# Redesigning a nanobody against a DUF6922 protein

The target was a DUF6922 domain-containing protein from the unclassified Parcubacteria group.

Target sequence: MNPPLFRPELFWDVDVSKMDYEKSAKFIIGRVFDFGDVEDIKSATQYYGIHQLKTTAMKHVFASPKHLNFWSTILDIPLSQLSCTRKPSPPLPALFSMS

Starting nanobody, numbered sequentially along the chain: QVQLVESGGGSVQAGGSLRLSCAASGSSFSTYAVAWFRQAPGKGREGVAVIDGRTYYRDAVKGRFTISQDNAKNTLYLQMNSLKPEDTAMYYCAAARTDYLFAFKNLFSGKGYWGQGTQVTVSS

The predicted pose of the binder on its target:
């Protein structure tokens, strides 16, 4: 069995035995956006490439304002083109207000 | 520092319901990723439900359990419906700071803040 490309706890809530890096790309990249550590981010960038990460991010609803700000910076995507969860806490710190 | 105290555990028959509570003191939950974990005797600790911007559930509990938080009361809840004998475990409340991206890693590596647990026993 090959070492996993990503930390196994990234997928604690699903059956990973049937996951395919190509077929499940949107799901995997979304998990890296929300839960990835530094090594997961590196692995996703290397495997999928920056273009696919950008495309996926444009359709992803990010977990928190902190995640939104980080990925906006890393992927060079304007904050106005990204979405965050609808939870009551602010989507971003005060200097990045989206509403 | 945040301190966490669980309550609401107990014994129920299969099909029953329980609501677990986790009272936080020392700091507001609003700056933390929060979660319920559980551990059955002789087994490893496993995630049950997480709030970190969204809610996430272990597949075995989806549709039966609901995690929620009340920031005004600084309390985390787990509503457990349609309980099964395999849900029998010690349930732990956990929290990790979200001021860095890696709150999730801290929760699942056993870092962060943990309560002492509350026992849930489901008889057939």
């Amino acid at each position: 069995m090959n070492p996993p490309l990503f930390r196994p706890e990234l997928f604690w809530d699903v059956d990973v035995s049937k996951m395919d890096y190509e077929k499940s790309a949107k799901f995997i990249i979304g998990r890296v956006f929300d839960f990835g550590d530094v090594e997961d981010i590196k692995s996703a960038t290397q495997y999928y490439g920056i273009h696919q990460l950008k495309t996926t991010a444009m359709k992803h609803v990010f977990a928190s304002p902190k995640h939104l700000n980080f990925w906006s910076t890393i992927l060079d995507i304007p904050l106005s083109q990204l979405s965050c969860t609808r939870k009551p806490s602010p989507p971003l710190p005060a200097l990045f207000s989206m509403s | 520092q945040v301190q966490l105290v669980e309550s609401g555990g107990g014994s129920v028959q299969a099909g029953g319901s329980l609501r677990l509570s986790c009272a936080a003191s020392g700091s507001s939950f609003s700056t933390y990723a929060v979660a319920w974990f559980r551990q059955a005797p002789g087994k490893g600790r496993e995630g049950v439900a997480v709030i970190d911007g969204r809610t996430y559930y272990r597949d075995a509990v989806k549709g039966r359990f609901t995690i929620s938080q009340d920031n005004a009361k600084n309390t985390l809840y787990l509503q457990m419906n349609s309980l099964k004998p395999e849900d029998t475990a010690m349930y732990y409340c956990a929290a990790a700071r979200t001021d860095y991206l890696f709150a999730f890693k801290n929760l699942f590596s056993g870092k962060g803040y943990w309560g002492q647990g509350t026992q849930v026993t489901v008889s057939s």

All structures and binding outcomes here are model predictions, not measurements.

## V50S+F104Y

The binder's V50, in CDR2, rested on target W12, while F104, in CDR3, lay against target E9, L10, W12 and F35. Modelled with the target, V50S+F104Y seemed a weaker binder than the starting design, our first template. No reliable pose emerged. Both substitutions brought hydroxyls to a largely hydrophobic patch, which may have been costly.

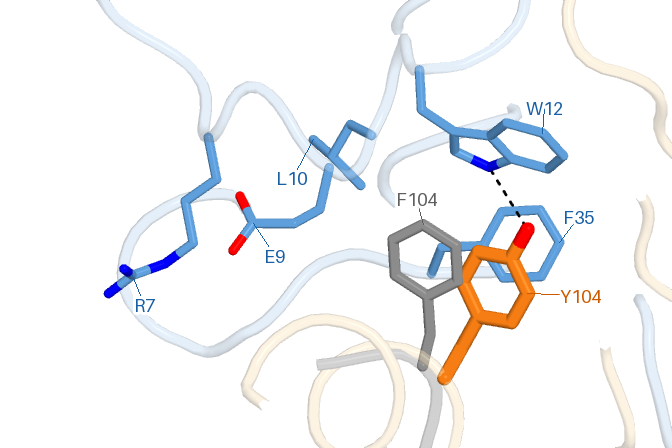
F104Y near target E9, L10, W12 and F35, with the old side chain gray, the new one orange and target residues blue. Only one of the repeated predictions is pictured each time, with dashes for its possible hydrogen bonds; the discussion ignores those that don't recur across predictions.

## D52F+F102Y

Binder D52 sat against target F35, and F102 had no consistent partner. Carrying D52F+F102Y, the nanobody was predicted to bind far more strongly, and it became the template.

F52 nestled among target D34, F35, A63 and H67, Y102 grazed V38, and binder K105 gained a salt bridge to target D37. Replacing a carboxylate beside the acidic D34 with a ring plausibly helped, though this candidate alone could not apportion credit.

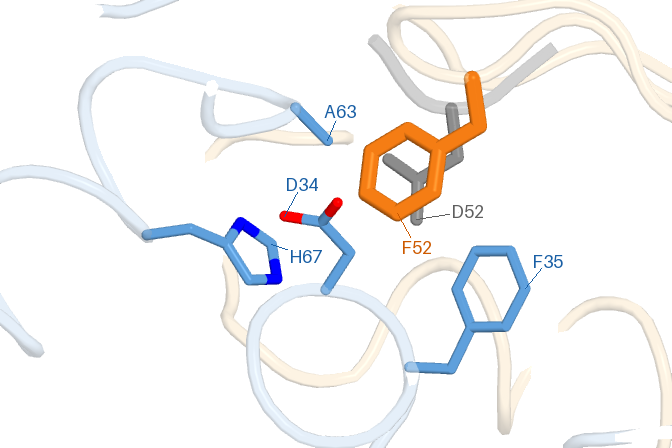
D52F among target D34, F35, A63 and H67.

## G53K+Y102K+F108L

Binder G53 skimmed target A63 and T85, Y102 brushed V38, and F108 leaned on E9 and W12. The predicted interaction lost a great deal of strength, and the model found no trustworthy pose. Lysine may have crowded the space at 53, or leucine covered W12 poorly.

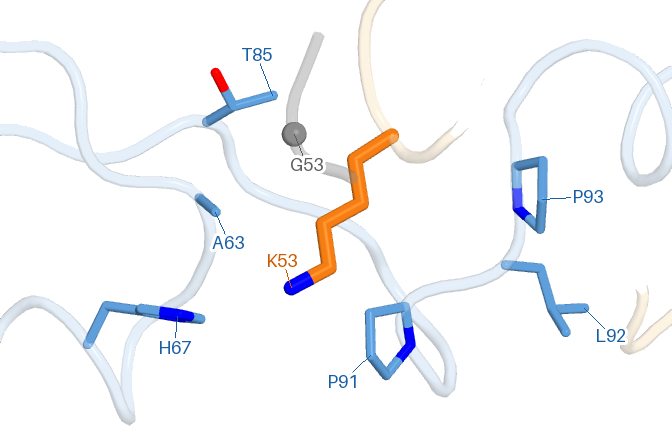
G53K near target A63, H67 and T85.

## Y56E+D59N+F108V

In the template, Y56 lay against target W12, R31 and F35, D59 just reached D13, and F108 met E9 and W12. With these substitutions, the binder likely ranked far below the template. Its placement was uncertain, but removing both aromatic rings from around W12 was a plausible cause.

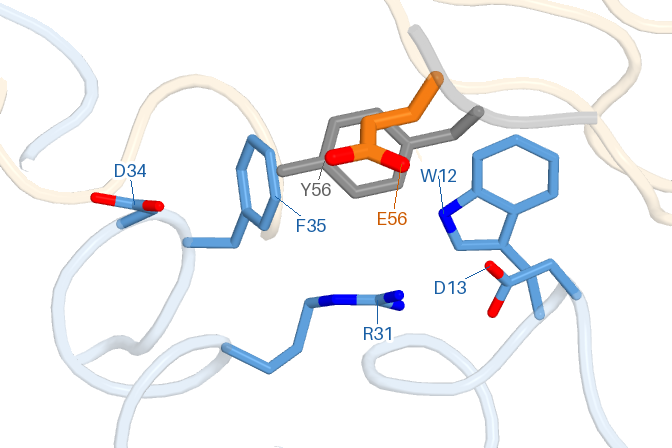
Y56E near target W12, D13, R31 and F35.

## F104M

Binder F104 spanned target E9, L10, W12 and F35. Owing to F104M, the modelled complex strengthened, and this candidate became the template.

The pose shifted, leaving M104 on F35 alone, while binder S30 gained a backbone hydrogen bond to target R86. Flexible methionine perhaps let the nanobody settle better than a rigid ring allowed.

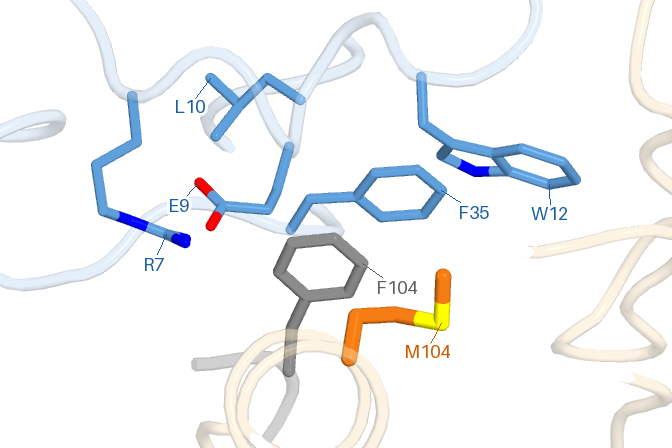
F104M beside target E9, L10, W12 and F35.

## Y56W

This substitution enlarged the CDR2 tyrosine that touched target W12, R31 and F35. In the model, the variant appeared to be a much weaker binder.

W56 kept W12 and F35 but lost R31, and the pose moved. Binder D59 gained a backbone hydrogen bond with target D13, but F52 came off D34 and F35, and S30 lost its bond to R86. The indole was probably too bulky.

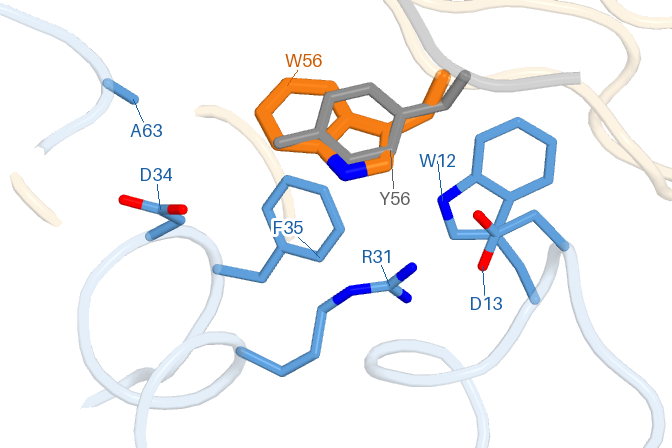
Y56W near target W12, R31, D34 and F35.

## Y57N+R58D

Binder Y57 grazed target W12 and D13, and R58 rested on W12. Carrying both substitutions, the nanobody was predicted to bind more weakly than the template.

The new residues kept those contacts, and binder D59 gained hydrogen bonds to the backbone of target D13 and D15. However, S30 lost target R86 and Y102 slipped off G36. A new negative charge near D13 may also have hurt.

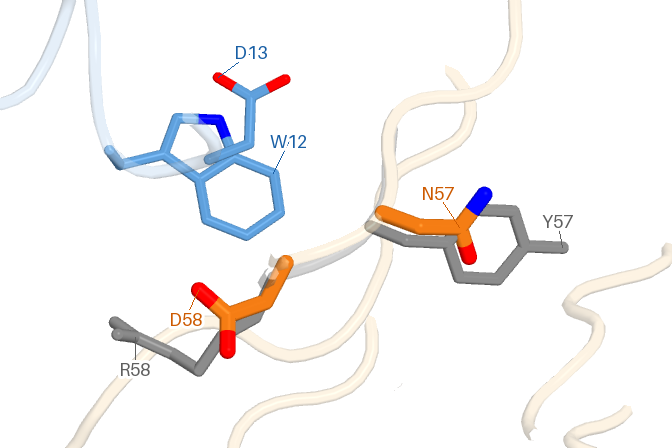
Y57N and R58D beside target W12 and D13.

## Y56L

Here leucine replaced the tyrosine lying against target W12, R31 and F35. The computed interaction lost strength against the template.

L56 retained W12 and F35 but missed R31, and binder F52 lost its packing on target D34. Tryptophan had suffered those losses too, suggesting that this site needed tyrosine's particular shape, beyond mere hydrophobicity.

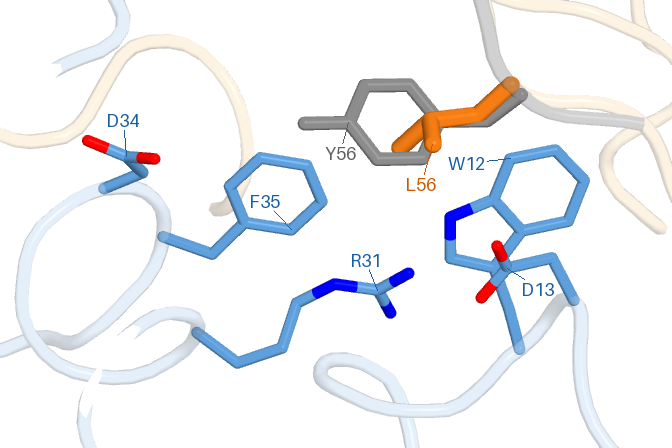
Y56L near target W12, R31 and F35.

## Y100S+A103G+M104F

In CDR3, Y100 and A103 had no stable target contacts, while M104 touched F35. With these substitutions, the binder's predicted strength fell far below the template's.

F104 regained its old partners, S100 brushed target K66 and H67, and G103 stayed clear. The pose shifted, costing binder L101 its backbone hydrogen bond to H67 and Y102 its contact with G36. Undoing F104M probably contributed, and glycine may have loosened the loop.

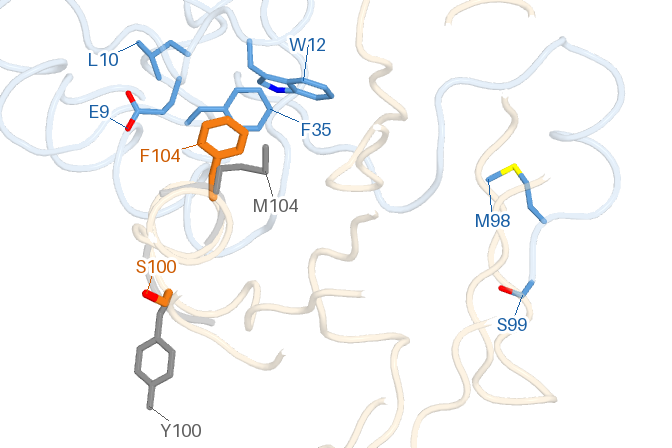
M104F and Y100S with target E9, L10, W12, F35, M98 and S99.

## F52N

Binder F52 occupied the space among target D34, F35, A63 and H67. Owing to F52N, the predicted complex weakened sharply.

N52 only skimmed D34, F35 and A63. In the shifted pose, binder R54 picked up A63, but L101 lost hold of H67 and S30 of R86. A small polar side chain apparently could not fill the site.

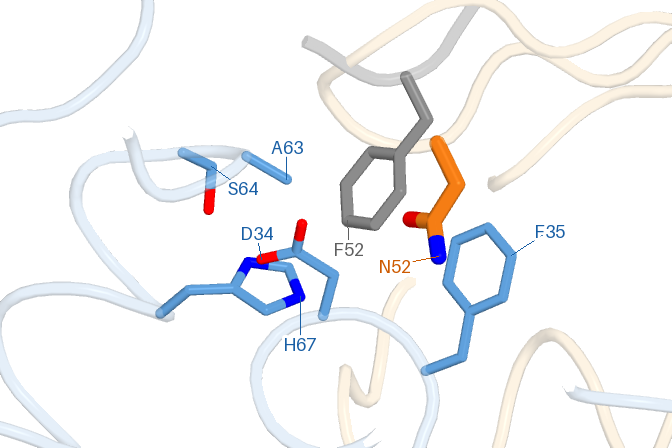
F52N among target D34, F35, A63 and H67.

## R54H+R58T+Y100W

Binder R54 formed a salt bridge with target D34 and a hydrogen bond to the V61 backbone. R58 touched W12, and Y100 had no regular partner. Modelled in complex, this variant seemed a far weaker binder.

H54 kept the hydrogen bond and lay against V61 and T85, but the salt bridge vanished. T58 still met W12, W100 grazed H67, and binder L101 stopped packing on H67. The lost charge pair was a likely culprit, though never tested alone.

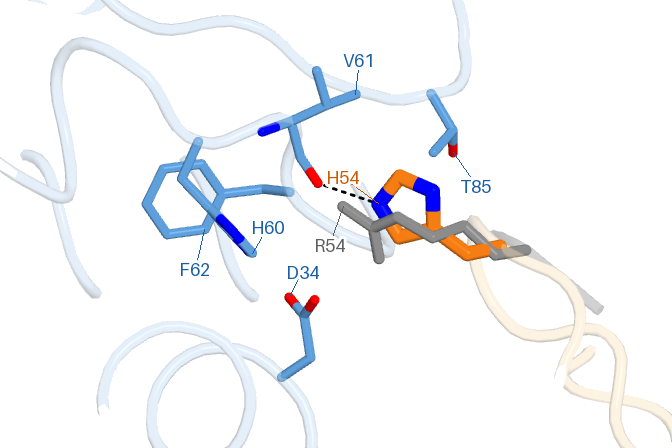
R54H near target D34, V61 and T85.

## Y57A+L101G+Y102Q

Binder Y57 brushed target W12 and D13. L101 lay on H67 and F70, with a backbone hydrogen bond to H67, and Y102 covered G36 and D37. Carrying these substitutions, the nanobody was expected to bind much more weakly.

A57 still brushed its neighbours, G101 merely grazed G36 and D37, and Q102 had no steady partner. The pose changed: binder Y100 took over H67 and F70, and D99 formed a salt bridge with K66, but F52 left D34 and R58 left W12. The new contacts apparently could not make up for the old.

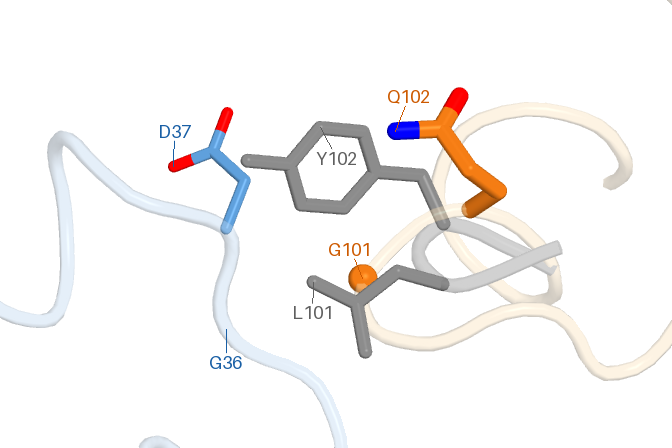
L101G and Y102Q near target G36 and D37, with the old binder laid onto the new pose.

## F52D

This substitution restored the original aspartate where F52 met target D34, F35, A63 and H67. The modelled interaction lost much of its strength.

D52 made only glancing contact with A63 and H67. Binder R54 gained T85, but the hydrogen bonds from S30 and L101 disappeared. Since neutral asparagine had also fared badly, the missing ring probably mattered beyond any repulsion from D34.

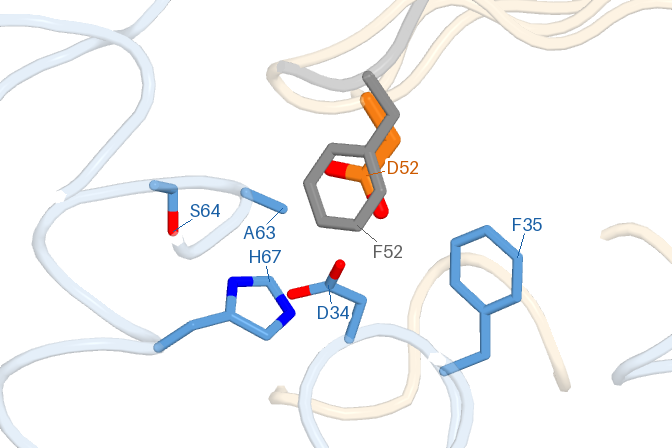
F52D among target D34, F35, A63 and H67.

## S30Y+D99Y

Binder S30, in CDR1, made a backbone hydrogen bond to target R86, and D99 lightly touched K66. With both changed to tyrosine, the binder likely ranked below the template.

Y30 lay against target K87 instead, and Y99 against K66. The lost hydrogen bond may have mattered, but the contacts offered no clear explanation.

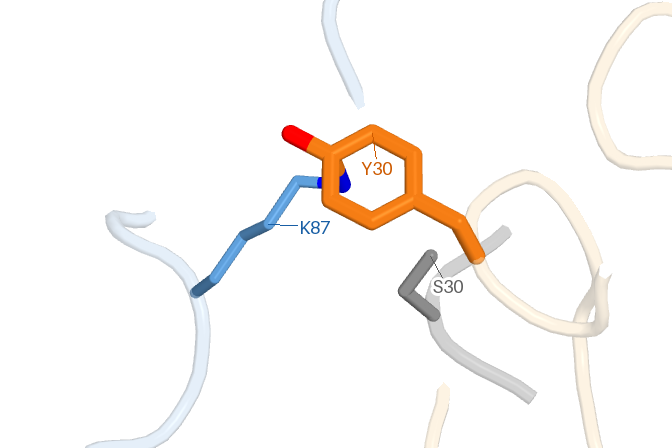
S30Y beside target K87.

## D99I

This time binder D99, at the fringe of target K66, changed alone. The complex kept about the same predicted strength, and the template stood. I99 brushed K66 just as lightly, suggesting that the aspartate's charge had contributed little.

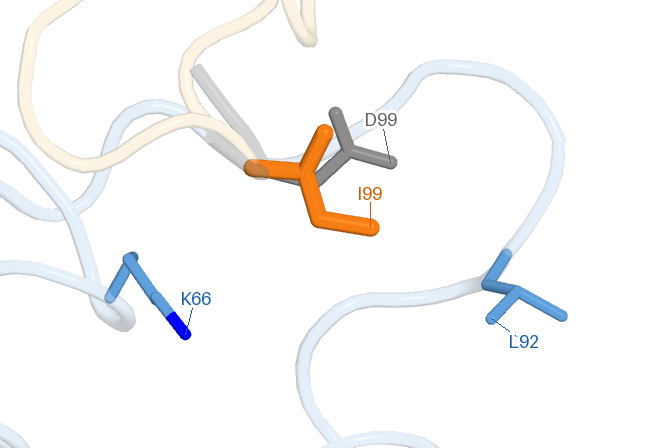
D99I near target K66 and L92.

## Y57M+T98S+N106Q

Binder Y57 skimmed target W12 and D13, T98 skimmed S64, K66 and R86, and N106 had no consistent contact. In the model, this variant appeared to be a stronger binder, and it replaced the template.

S98 made a backbone hydrogen bond to target S64, and binder D59 another with D13, although S30 lost R86 and F52 lost F35. M57 and Q106 behaved like their predecessors. Smaller serine may have let CDR3 approach S64, but no substitution was tested separately.

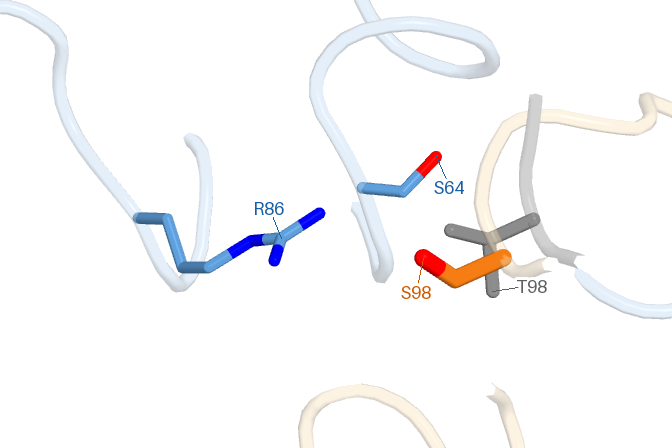
T98S near target S64 and R86.

## The final design

The best design carried D52F+Y57M+T98S+F102Y+F104M+N106Q. It was predicted to bind far better than the starting nanobody, with a confidently modelled interface.

Final sequence: QVQLVESGGGSVQAGGSLRLSCAASGSSFSTYAVAWFRQAPGKGREGVAVIFGRTYMRDAVKGRFTISQDNAKNTLYLQMNSLKPEDTAMYYCAAARSDYLYAMKQLFSGKGYWGQGTQVTVSS

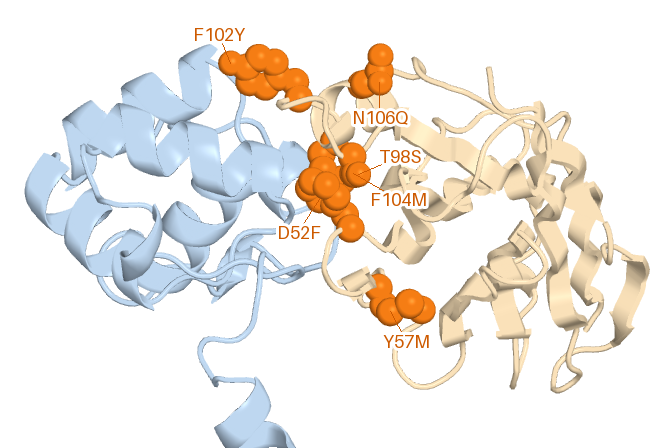
The whole final complex, with the target pale blue, the binder pale orange and side chains that differ from the start as orange spheres.

## What this target wants

The predictions favored CDR2 and CDR3 side chains fitted around target W12, F35 and H67. The clearest preferences were binder F52 against D34, A63 and H67, Y56 against W12, R31 and F35, and flexible M104 on F35.

With less direct evidence, they favored keeping binder V50, R58 and F108 around W12, hydrophobic L101 on H67 and F70, and aromatic Y102 over G36 and D37. Positive R54 and K105 paired with target D34 and D37, while S98 and D59 added backbone hydrogen bonds. Binder position 99 tolerated aspartate or isoleucine.

The models argued against small polar residues at binder position 52, tryptophan or leucine at 56, and phenylalanine at 104. Combinations that removed R54, L101 or F108 also fared badly, and extra contacts alone did not guarantee stronger predicted binding.